# Binder design review: a Halobacteriales sensory transduction regulator

The target was a sensory transduction regulator from Halobacteriales, possibly a single domain of it.

Target sequence: MREEQGSETKEALVSAFAEFGGENLRDIWLFDQSDFEMLYLRDDVADKLEEIDVSKFVDNERFGFVTRDTYDQLYYASYRYTVRGFDDFEQFRMFFADDERNVGVFASLDLKSGGHDYESLFQHVTDIASGYDVPTVAVAETDQ

Starting binder: GDDDDEEDEKEAKKAIKKLIKIVKEGKKVLKDAESKYELLKEIAKIIRKEVKKYGEDNIDIVFKFLQVLDYAEIQLEQ

This is the structural model for those sequences.
């Protein structure tokens, strides 16, 4: 019954990404080892994703759990976030954890002249994580 | 000394080459995300073991192995 405990965090995350990206914000996805959840999807991006199995993209982002853990375990440097640049957009990825949950978030943004200030986004999202419960990935309602 | 450092770099390079080969073979033969995820975990385990041979404070060698880890993540993506 963690769905309701995580909803305030999700609303805060969506607001932070929306404030950061404005009209450039394309999508936001929350994921854990098993499931994923769409927090935001811009209409034109939704059209582009109609023929795409988003779960395969999320599977790729789950590899980051291993990478984050390995950086932290080797004590070379603590992981903070990843940004990937593509010809038409950029993707930001980071993770949350507490004793019970290990959750990631990724979002895509249109390119912006002068670039996006992802360090500021990371700080804002980290502040949210310090003030709210780690979000819970919602599973689509079925007889589960 | 300098001779020890050169030998360590040779050994690390050899281990990295082997890891890259494992990643390339995995990319070629593994078809589902679960098996690729398990391979990435094994690569991370090998990296942790290799780094211990040189001391975890050997930043140059640790960084080289972390680059292999990042390479593996990217190559195994679908």
């Amino acid at each position: 019954m963690r769905e309701e405990q995580g909803s305030e965090t999700k609303e805060a995350l969506v607001s932070a990404f929306a404030e950061f990206g404005g009209e450039n914000l394309r999508d936001i996805w929350l994921f854990d080892q098993s499931d994923f959840e769409m927090l935001y999807l811009r209409d034109d991006v939704a059209d582009k994703l109609e023929e795409i199995d988003v779960s395969k993209f999320v599977d790729n982002e789950r590899f980051g759990f291993v990478t984050r853990d390995t950086y932290d375990q080797l004590y070379y440097a603590s992981y903070r976030y990843t940004v990937r640049g593509f010809d038409d957009f950029e993707q930001f990825r980071m993770f949350f954890a507490d004793d019970e949950r290990n959750v990631g978030v990724f979002a895509s943004l249109d390119l912006k002249s002068g670039g996006h200030d992802y360090e500021s986004l990371f700080q804002h999202v980290t502040d949210i994580a310090s003030g709210y419960d780690v979000p819970t990935v919602a599973v689509a309602e079925t007889d589960q | 000394g300098d001779d020890d450092d050169e030998e360590d770099e040779k050994e690390a390079k050899k281990a990295i080459k082997k890891l890259i080969k494992i990643v390339k073979e995995g990319k070629k033969v593994l078809k589902d995300a679960e098996s690729k995820y398990e391979l990435l975990k094994e690569i991370a385990k090998i990296i942790r073991k290799e780094v211990k041979k040189y001391g975890e404070d050997n930043i140059d060698i640790v960084f080289k192995f972390l680059q292999v880890l990042d390479y593996a993540e990217i190559q195994l993506e679908q």

All structures and binding effects described here were predicted by computer, and none was measured in an experiment.

## Contacts along the target helix

The first variant changed the binder from K to Y at position 36 and I to V at position 47. Both sat in helix 2, where K36 rested against target F63 and I47 grazed target L74. Computed binding fell sharply. The binder could not be placed reliably, leaving no contacts to explain the drop.

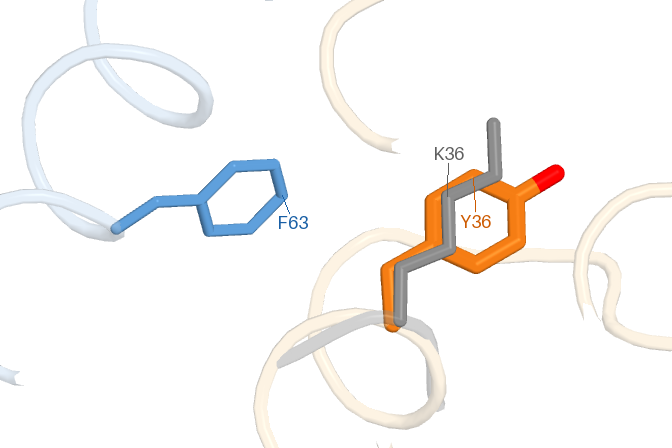
K to Y at position 36 beside target F63, with the old side chain gray, the new one orange and target residues blue. Here and below, any dashes link polar atoms that lie close in one sampled model; the discussion ignores those that don't recur across predictions.

Next came L to Y at position 40 and R to Y at position 48. L40 lay against target F63 and V66, while R48 hydrogen-bonded to target Q73 and touched target L74. This variant was predicted to bind worse. Y40 added a hydrogen bond to target T67, but Y48 kept only packing against Q73, and binder K36 lost target F63. Two bulky rings may have disturbed the fit.

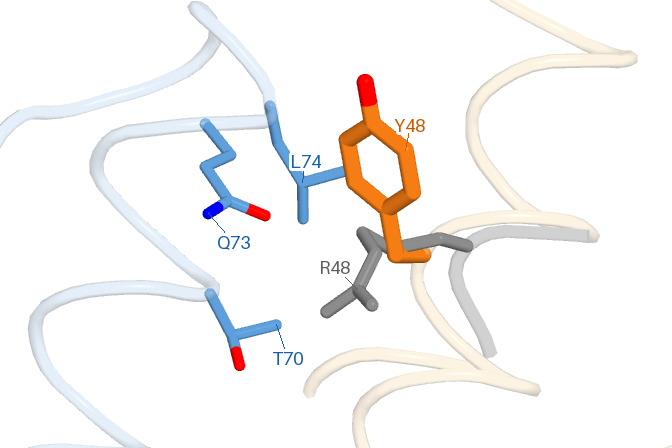
R to Y at position 48, with target T70, Q73 and L74.

Another variant combined A to L at position 44 with two helix 3 replacements, L to A at position 69 and D to E at position 70. A44 and L69 both met target T70, L69 also met target T67, and D70 hydrogen-bonded to target Y71. The modelled interaction became much weaker, with no dependable arrangement of the chains. Crowding at 44 and a cavity at 69 were plausible causes.

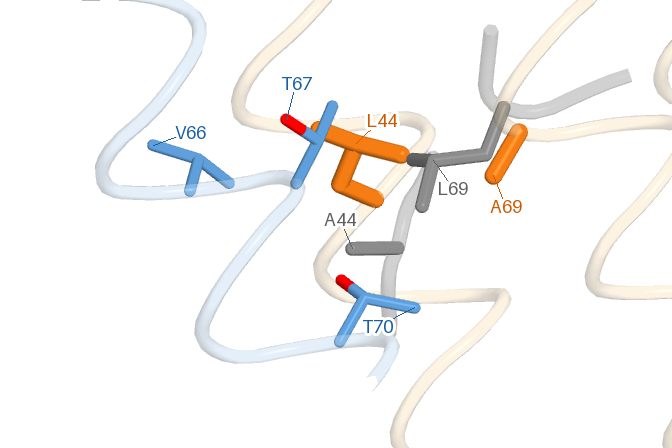
A to L at position 44 and L to A at position 69, with target V66, T67 and T70.

Y to Q at position 37 was tried with L to G at position 76 and E to S at position 77. All three original residues touched target F63; Y37 also hydrogen-bonded to target Q33, and E77 formed a salt bridge with target R84. Predicted binding was far worse, and the binder's placement was uncertain. Stripping so much cover from F63 may have been responsible.

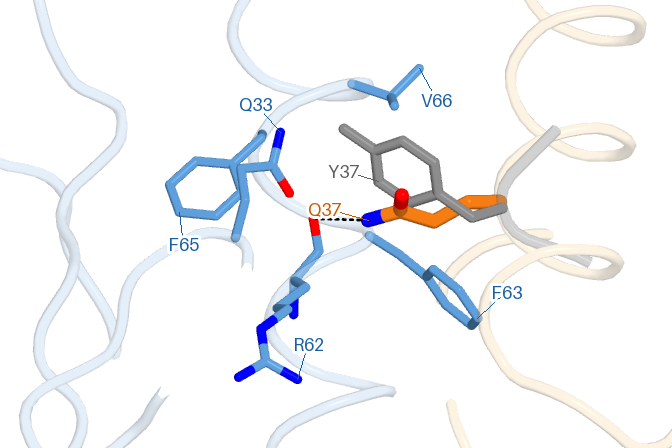
Y to Q at position 37, with target Q33, R62, F63 and V66.

K to E at position 41 was paired with V to I at position 62. K41 only brushed target V66, and V62, in helix 3, sat against target L74. Computed binding went up, and this variant replaced the start as the working design. Both new residues kept the same partners, so the contacts did not explain the gain, although the larger isoleucine may have filled the space beside L74 better.

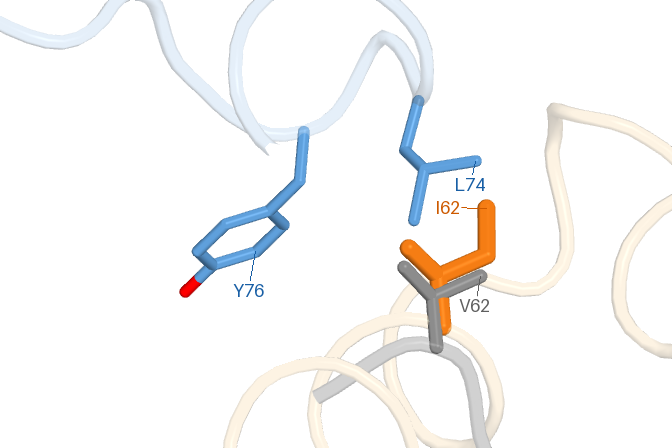
V to I at position 62, with target L74 and Y76.

## The central faces of binder helices 2 and 3

The working design then received L to W at position 69 and I to E at position 74. L69 contacted target T67 and T70, while I74 just reached target R84. The pair was predicted to diminish binding greatly, and no trustworthy complex emerged. Tryptophan may have been too large to lie against the two threonines.

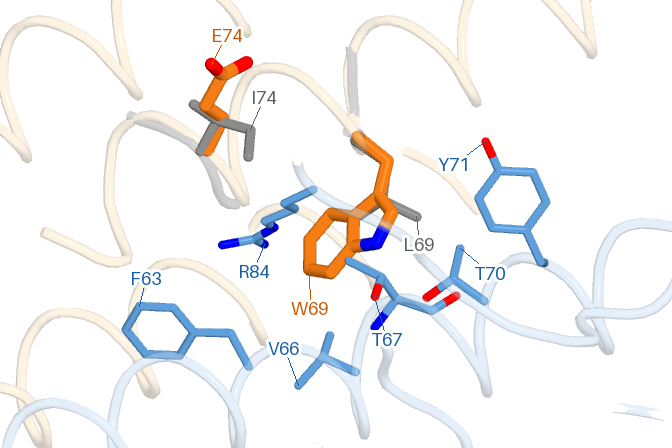
L to W at position 69 and I to E at position 74, overlaid on the working design's pose near target T67, T70 and R84.

The next replacements were Y to W at position 37 and L to K at position 66. Y37 hydrogen-bonded to target Q33 and lay against target R62, F63 and V66; L66 nestled among target Y71, L74 and Y76. The modelled interaction got weaker. W37 lost the hydrogen bond and R62, and K66 lost L74. Either the missing hydroxyl or a charge in a hydrophobic patch could have accounted for this.

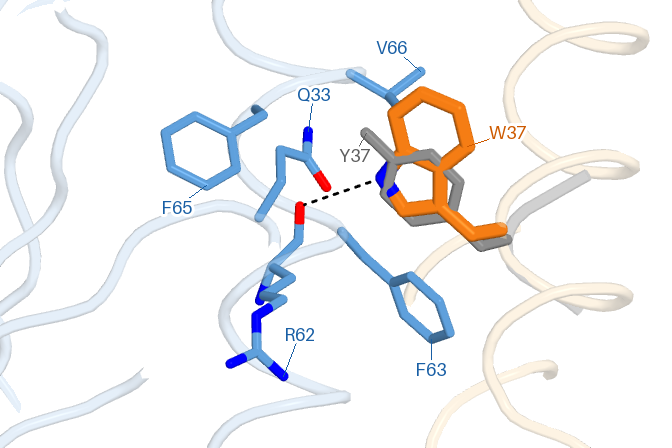
Y to W at position 37, with target Q33, R62, F63 and V66.

K to I at position 36 and E to I at position 41 altered a residue resting on target F63 and one skimming target V66, respectively. Computed binding dropped steeply, without a reliable bound structure. These positions may suit long side chains with charged tips that can reach water.

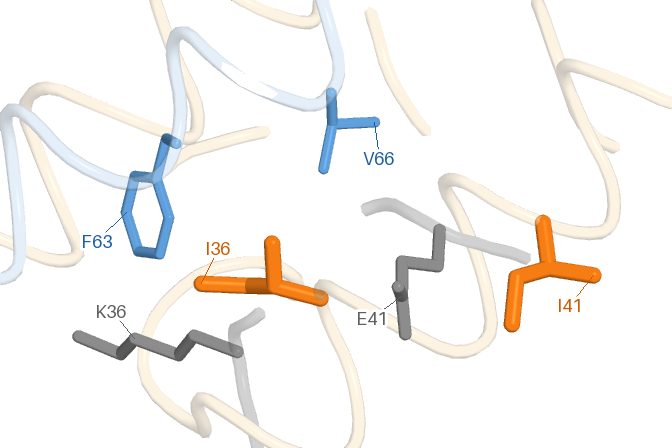
K to I at position 36 and E to I at position 41, overlaid on the working design's pose with target F63 and V66.

One variant carried L to V at position 40, E to D at position 56 and L to I at position 66. L40 touched target F63 and V66, loop residue E56 touched target Y75, and L66 touched target Y71, L74 and Y76. It was predicted to bind much worse and found no convincing placement. Though chemically conservative, the shorter or differently branched side chains may have failed to reach their partners.

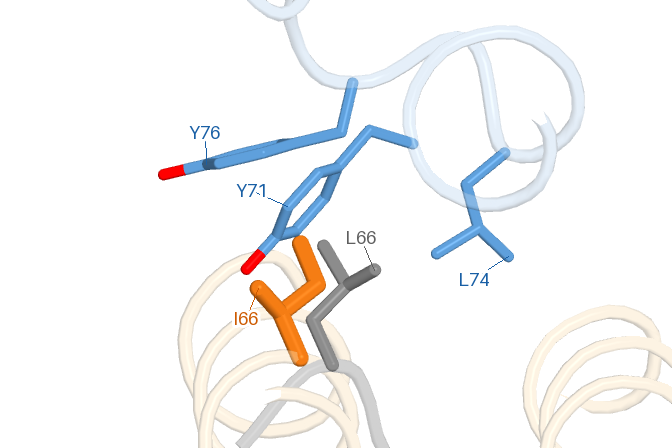
L to I at position 66, with target Y71, L74 and Y76.

## The two ends of the interface

I to K at position 59 came with E to Y at position 77. I59 leaned on target Y76. E77, in the binder's tail, paired with target R84 but also lay near the like charge of target E61. The combination was predicted to boost binding and became the working design. K59 still met Y76, while Y77 packed against target N60, F63 and R84 and hydrogen-bonded to R84. Relief of charge repulsion may have helped, though neither replacement was tested alone.

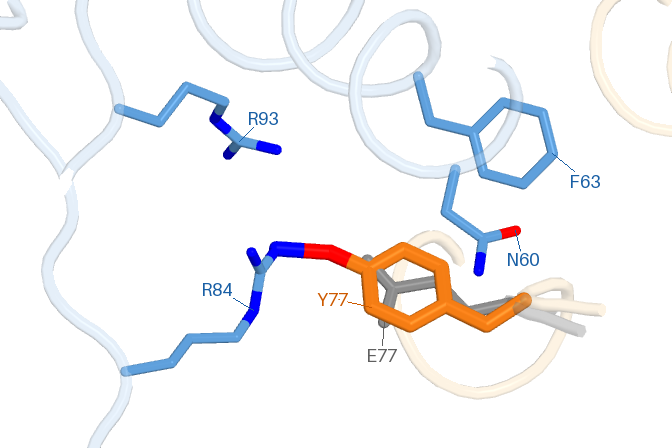
E to Y at position 77, with target N60, F63, R84 and R93.

R to I at position 48 was combined with Q to P at position 67. R48 hydrogen-bonded to target Q73 and touched target L74, whereas Q67 had no consistent target partner. Computed binding was essentially unchanged, and the variant was not kept. I48 met target T70 and Q73, and helix 2 gained other contacts, but binder I62 lost L74. Proline may have distorted helix 3, offsetting the gains.

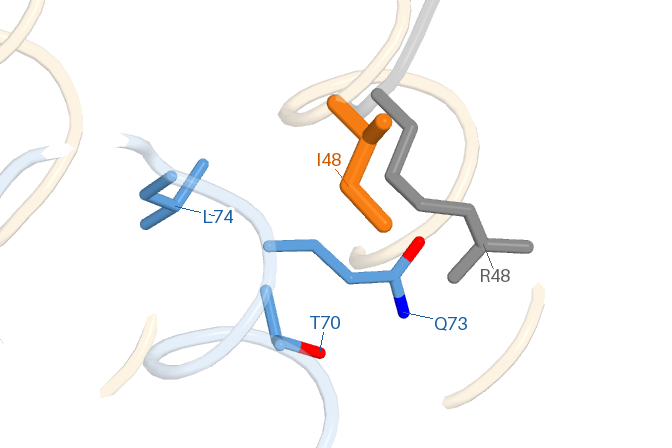
R to I at position 48, with target T70, Q73 and L74.

R to I at position 48 returned alongside D to E at position 4 and Y to W at position 71. Of the old residues, only R48 steadily contacted the target, at Q73 and L74. The modelled interaction got stronger, and all three were carried forward. I48 packed against both partners without the hydrogen bond, while E4 and W71 made no lasting target contact. That bond appeared dispensable, but the source of the gain was unclear.

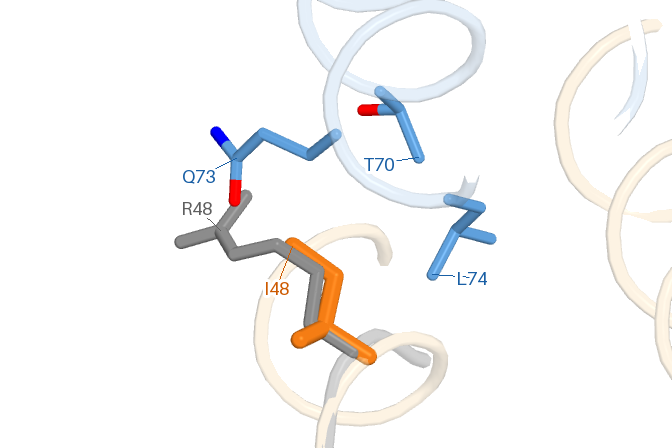
R to I at position 48, beside target T70, Q73 and L74.

## Around target T67 and Y71

The following variant made L to F at position 66 and E to A at position 73. L66 touched target T70, Y71, L74 and Y76; E73 hydrogen-bonded to target T67 and formed a salt bridge with target R93. Computed binding went down markedly. A73 made neither polar link, F66 lost T70, and hydrogen bonds from binder K59 and D70 to the target disappeared. The loss of polar contacts probably contributed, perhaps worsened by the larger ring.

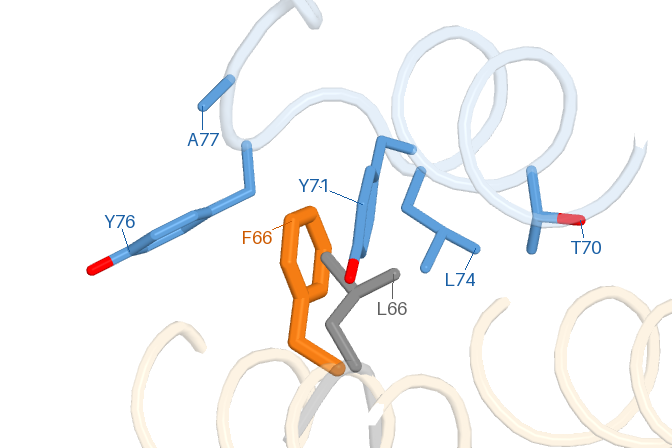
L to F at position 66, with target T70, Y71, L74 and Y76.

L to F at position 40 accompanied D to I at position 70. L40 sat on target F63 and V66, and D70 hydrogen-bonded to target Y71. The variant was predicted to bind far worse, and its position on the target was unresolved. Isoleucine's side chain cannot make that bond, and phenylalanine may have fitted poorly in leucine's space.

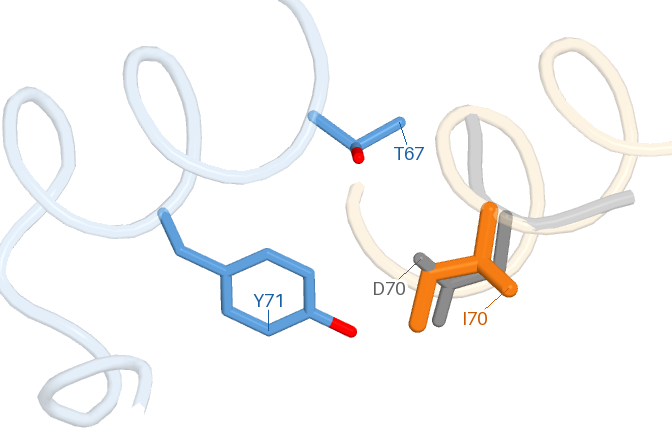
D to I at position 70, overlaid on the working design's pose with target T67 and Y71.

## Around target F63 and V66

K to V at position 36, Y to A at position 37 and Y to M at position 77 each replaced a neighbor of target F63. The modelled interaction weakened. V36 kept that contact, but A37 scarcely reached F63 and lost its other partners, and binder M77 and L76 no longer packed against it. Thinner cover over this ring was a likely reason.

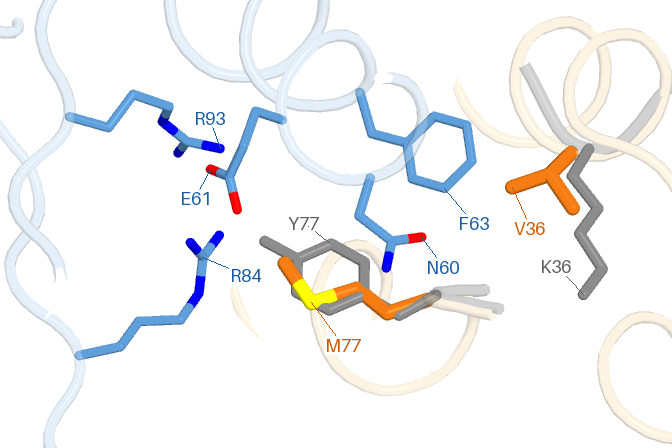
Y to M at position 77 and K to V at position 36, with target N60, F63 and R84.

A to S at position 44 was joined by E to Y at position 73 and Y to F at position 77. A44 touched target T70, E73 engaged target F63, T67 and R93, and Y77 met target N60, F63 and R84. Computed binding stayed about level, so the working design was retained. S44 hydrogen-bonded to T70, and Y73 to both arginines and the backbone of target N60 and G64. These bonds may have balanced the F63 packing lost at binder positions 76 and 77.

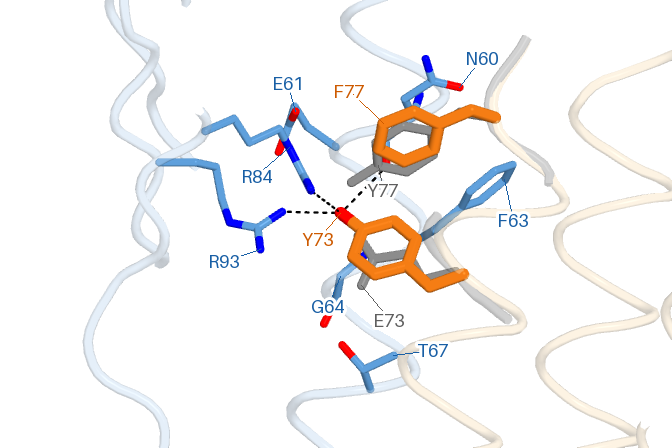
E to Y at position 73 and Y to F at position 77, with target N60, F63, G64, T67, R84 and R93.

Y to F at position 37 and A to V at position 44 replaced the residues that hydrogen-bonded to target Q33 and rested on target T70, respectively. Together they were predicted to diminish binding severely. F37 kept target F63 and V66 but lost target Q33 and R62, while V44 added contact with V66. The absent hydroxyl may have mattered, as may valine's extra bulk between closely spaced helices.

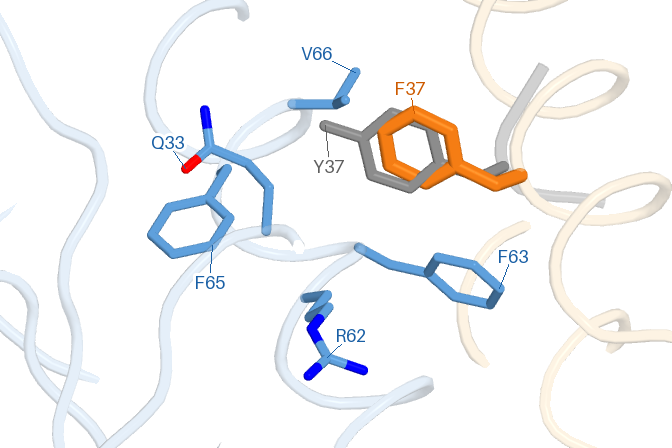
Y to F at position 37, with target Q33, R62, F63 and V66.

K to A at position 36 was tested with E to D at position 41 and V to L at position 51. K36 contacted target F63, E41 grazed target V66, and V51 met target L74. Computed binding fell a long way. Those contacts persisted, but binder I48 lost L74 and gained target T70, and binder L76 lost F63. These modest shifts did not readily explain so large a drop.

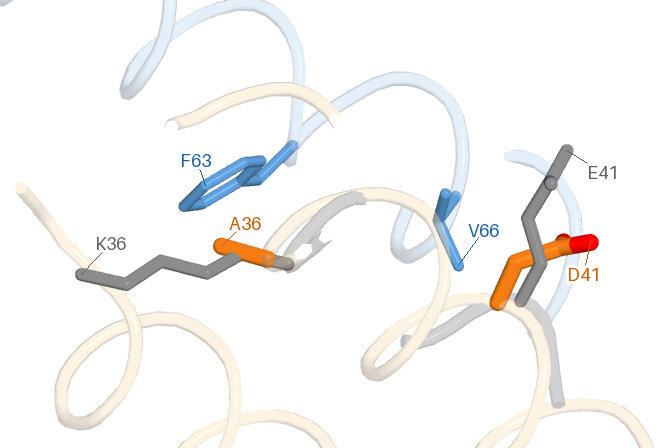
K to A at position 36 and E to D at position 41, with target F63 and V66.

## The whole interface

The best design was predicted to bind far better than the start. It carried D to E at position 4, K to E at position 41, R to I at position 48, I to K at position 59, V to I at position 62, Y to W at position 71 and E to Y at position 77.

Best binder: GDDEDEEDEKEAKKAIKKLIKIVKEGKKVLKDAESKYELLEEIAKIIIKEVKKYGEDNKDIIFKFLQVLDWAEIQLYQ

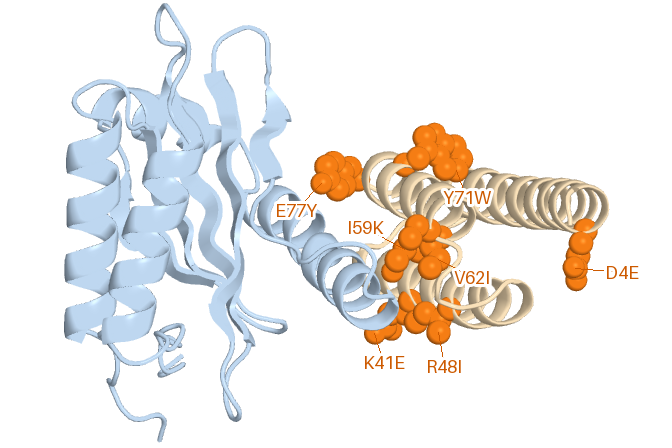
The whole complex, with the target pale blue, the binder pale orange and side chains that differ from the start as orange spheres.

The predictions favored covering two hydrophobic patches, although every replacement came in a group, so single-position preferences remained inferences. Around target F63 and V66, they favored binder K36, L40 and L76, a tyrosine at 37 that could hydrogen-bond to target Q33, and an uncharged aromatic at 77. Around target L74 and Y76, they favored aliphatic side chains at binder positions 48, 51, 62 and 66, supported by binder F63 and by K59, which hydrogen-bonded to the backbone of target Y75.

Between the patches, the models preferred a small binder residue at 44, leucine at 69, aspartate at 70 for target Y71, and a hydrogen-bonding glutamate or tyrosine at 73 reaching target R93. They argued against uncovering target F63, adding hydrophobic bulk at binder position 44, removing the polar groups at 36, 37, 70 or 73, and replacing the leucines at 40, 66 and 69.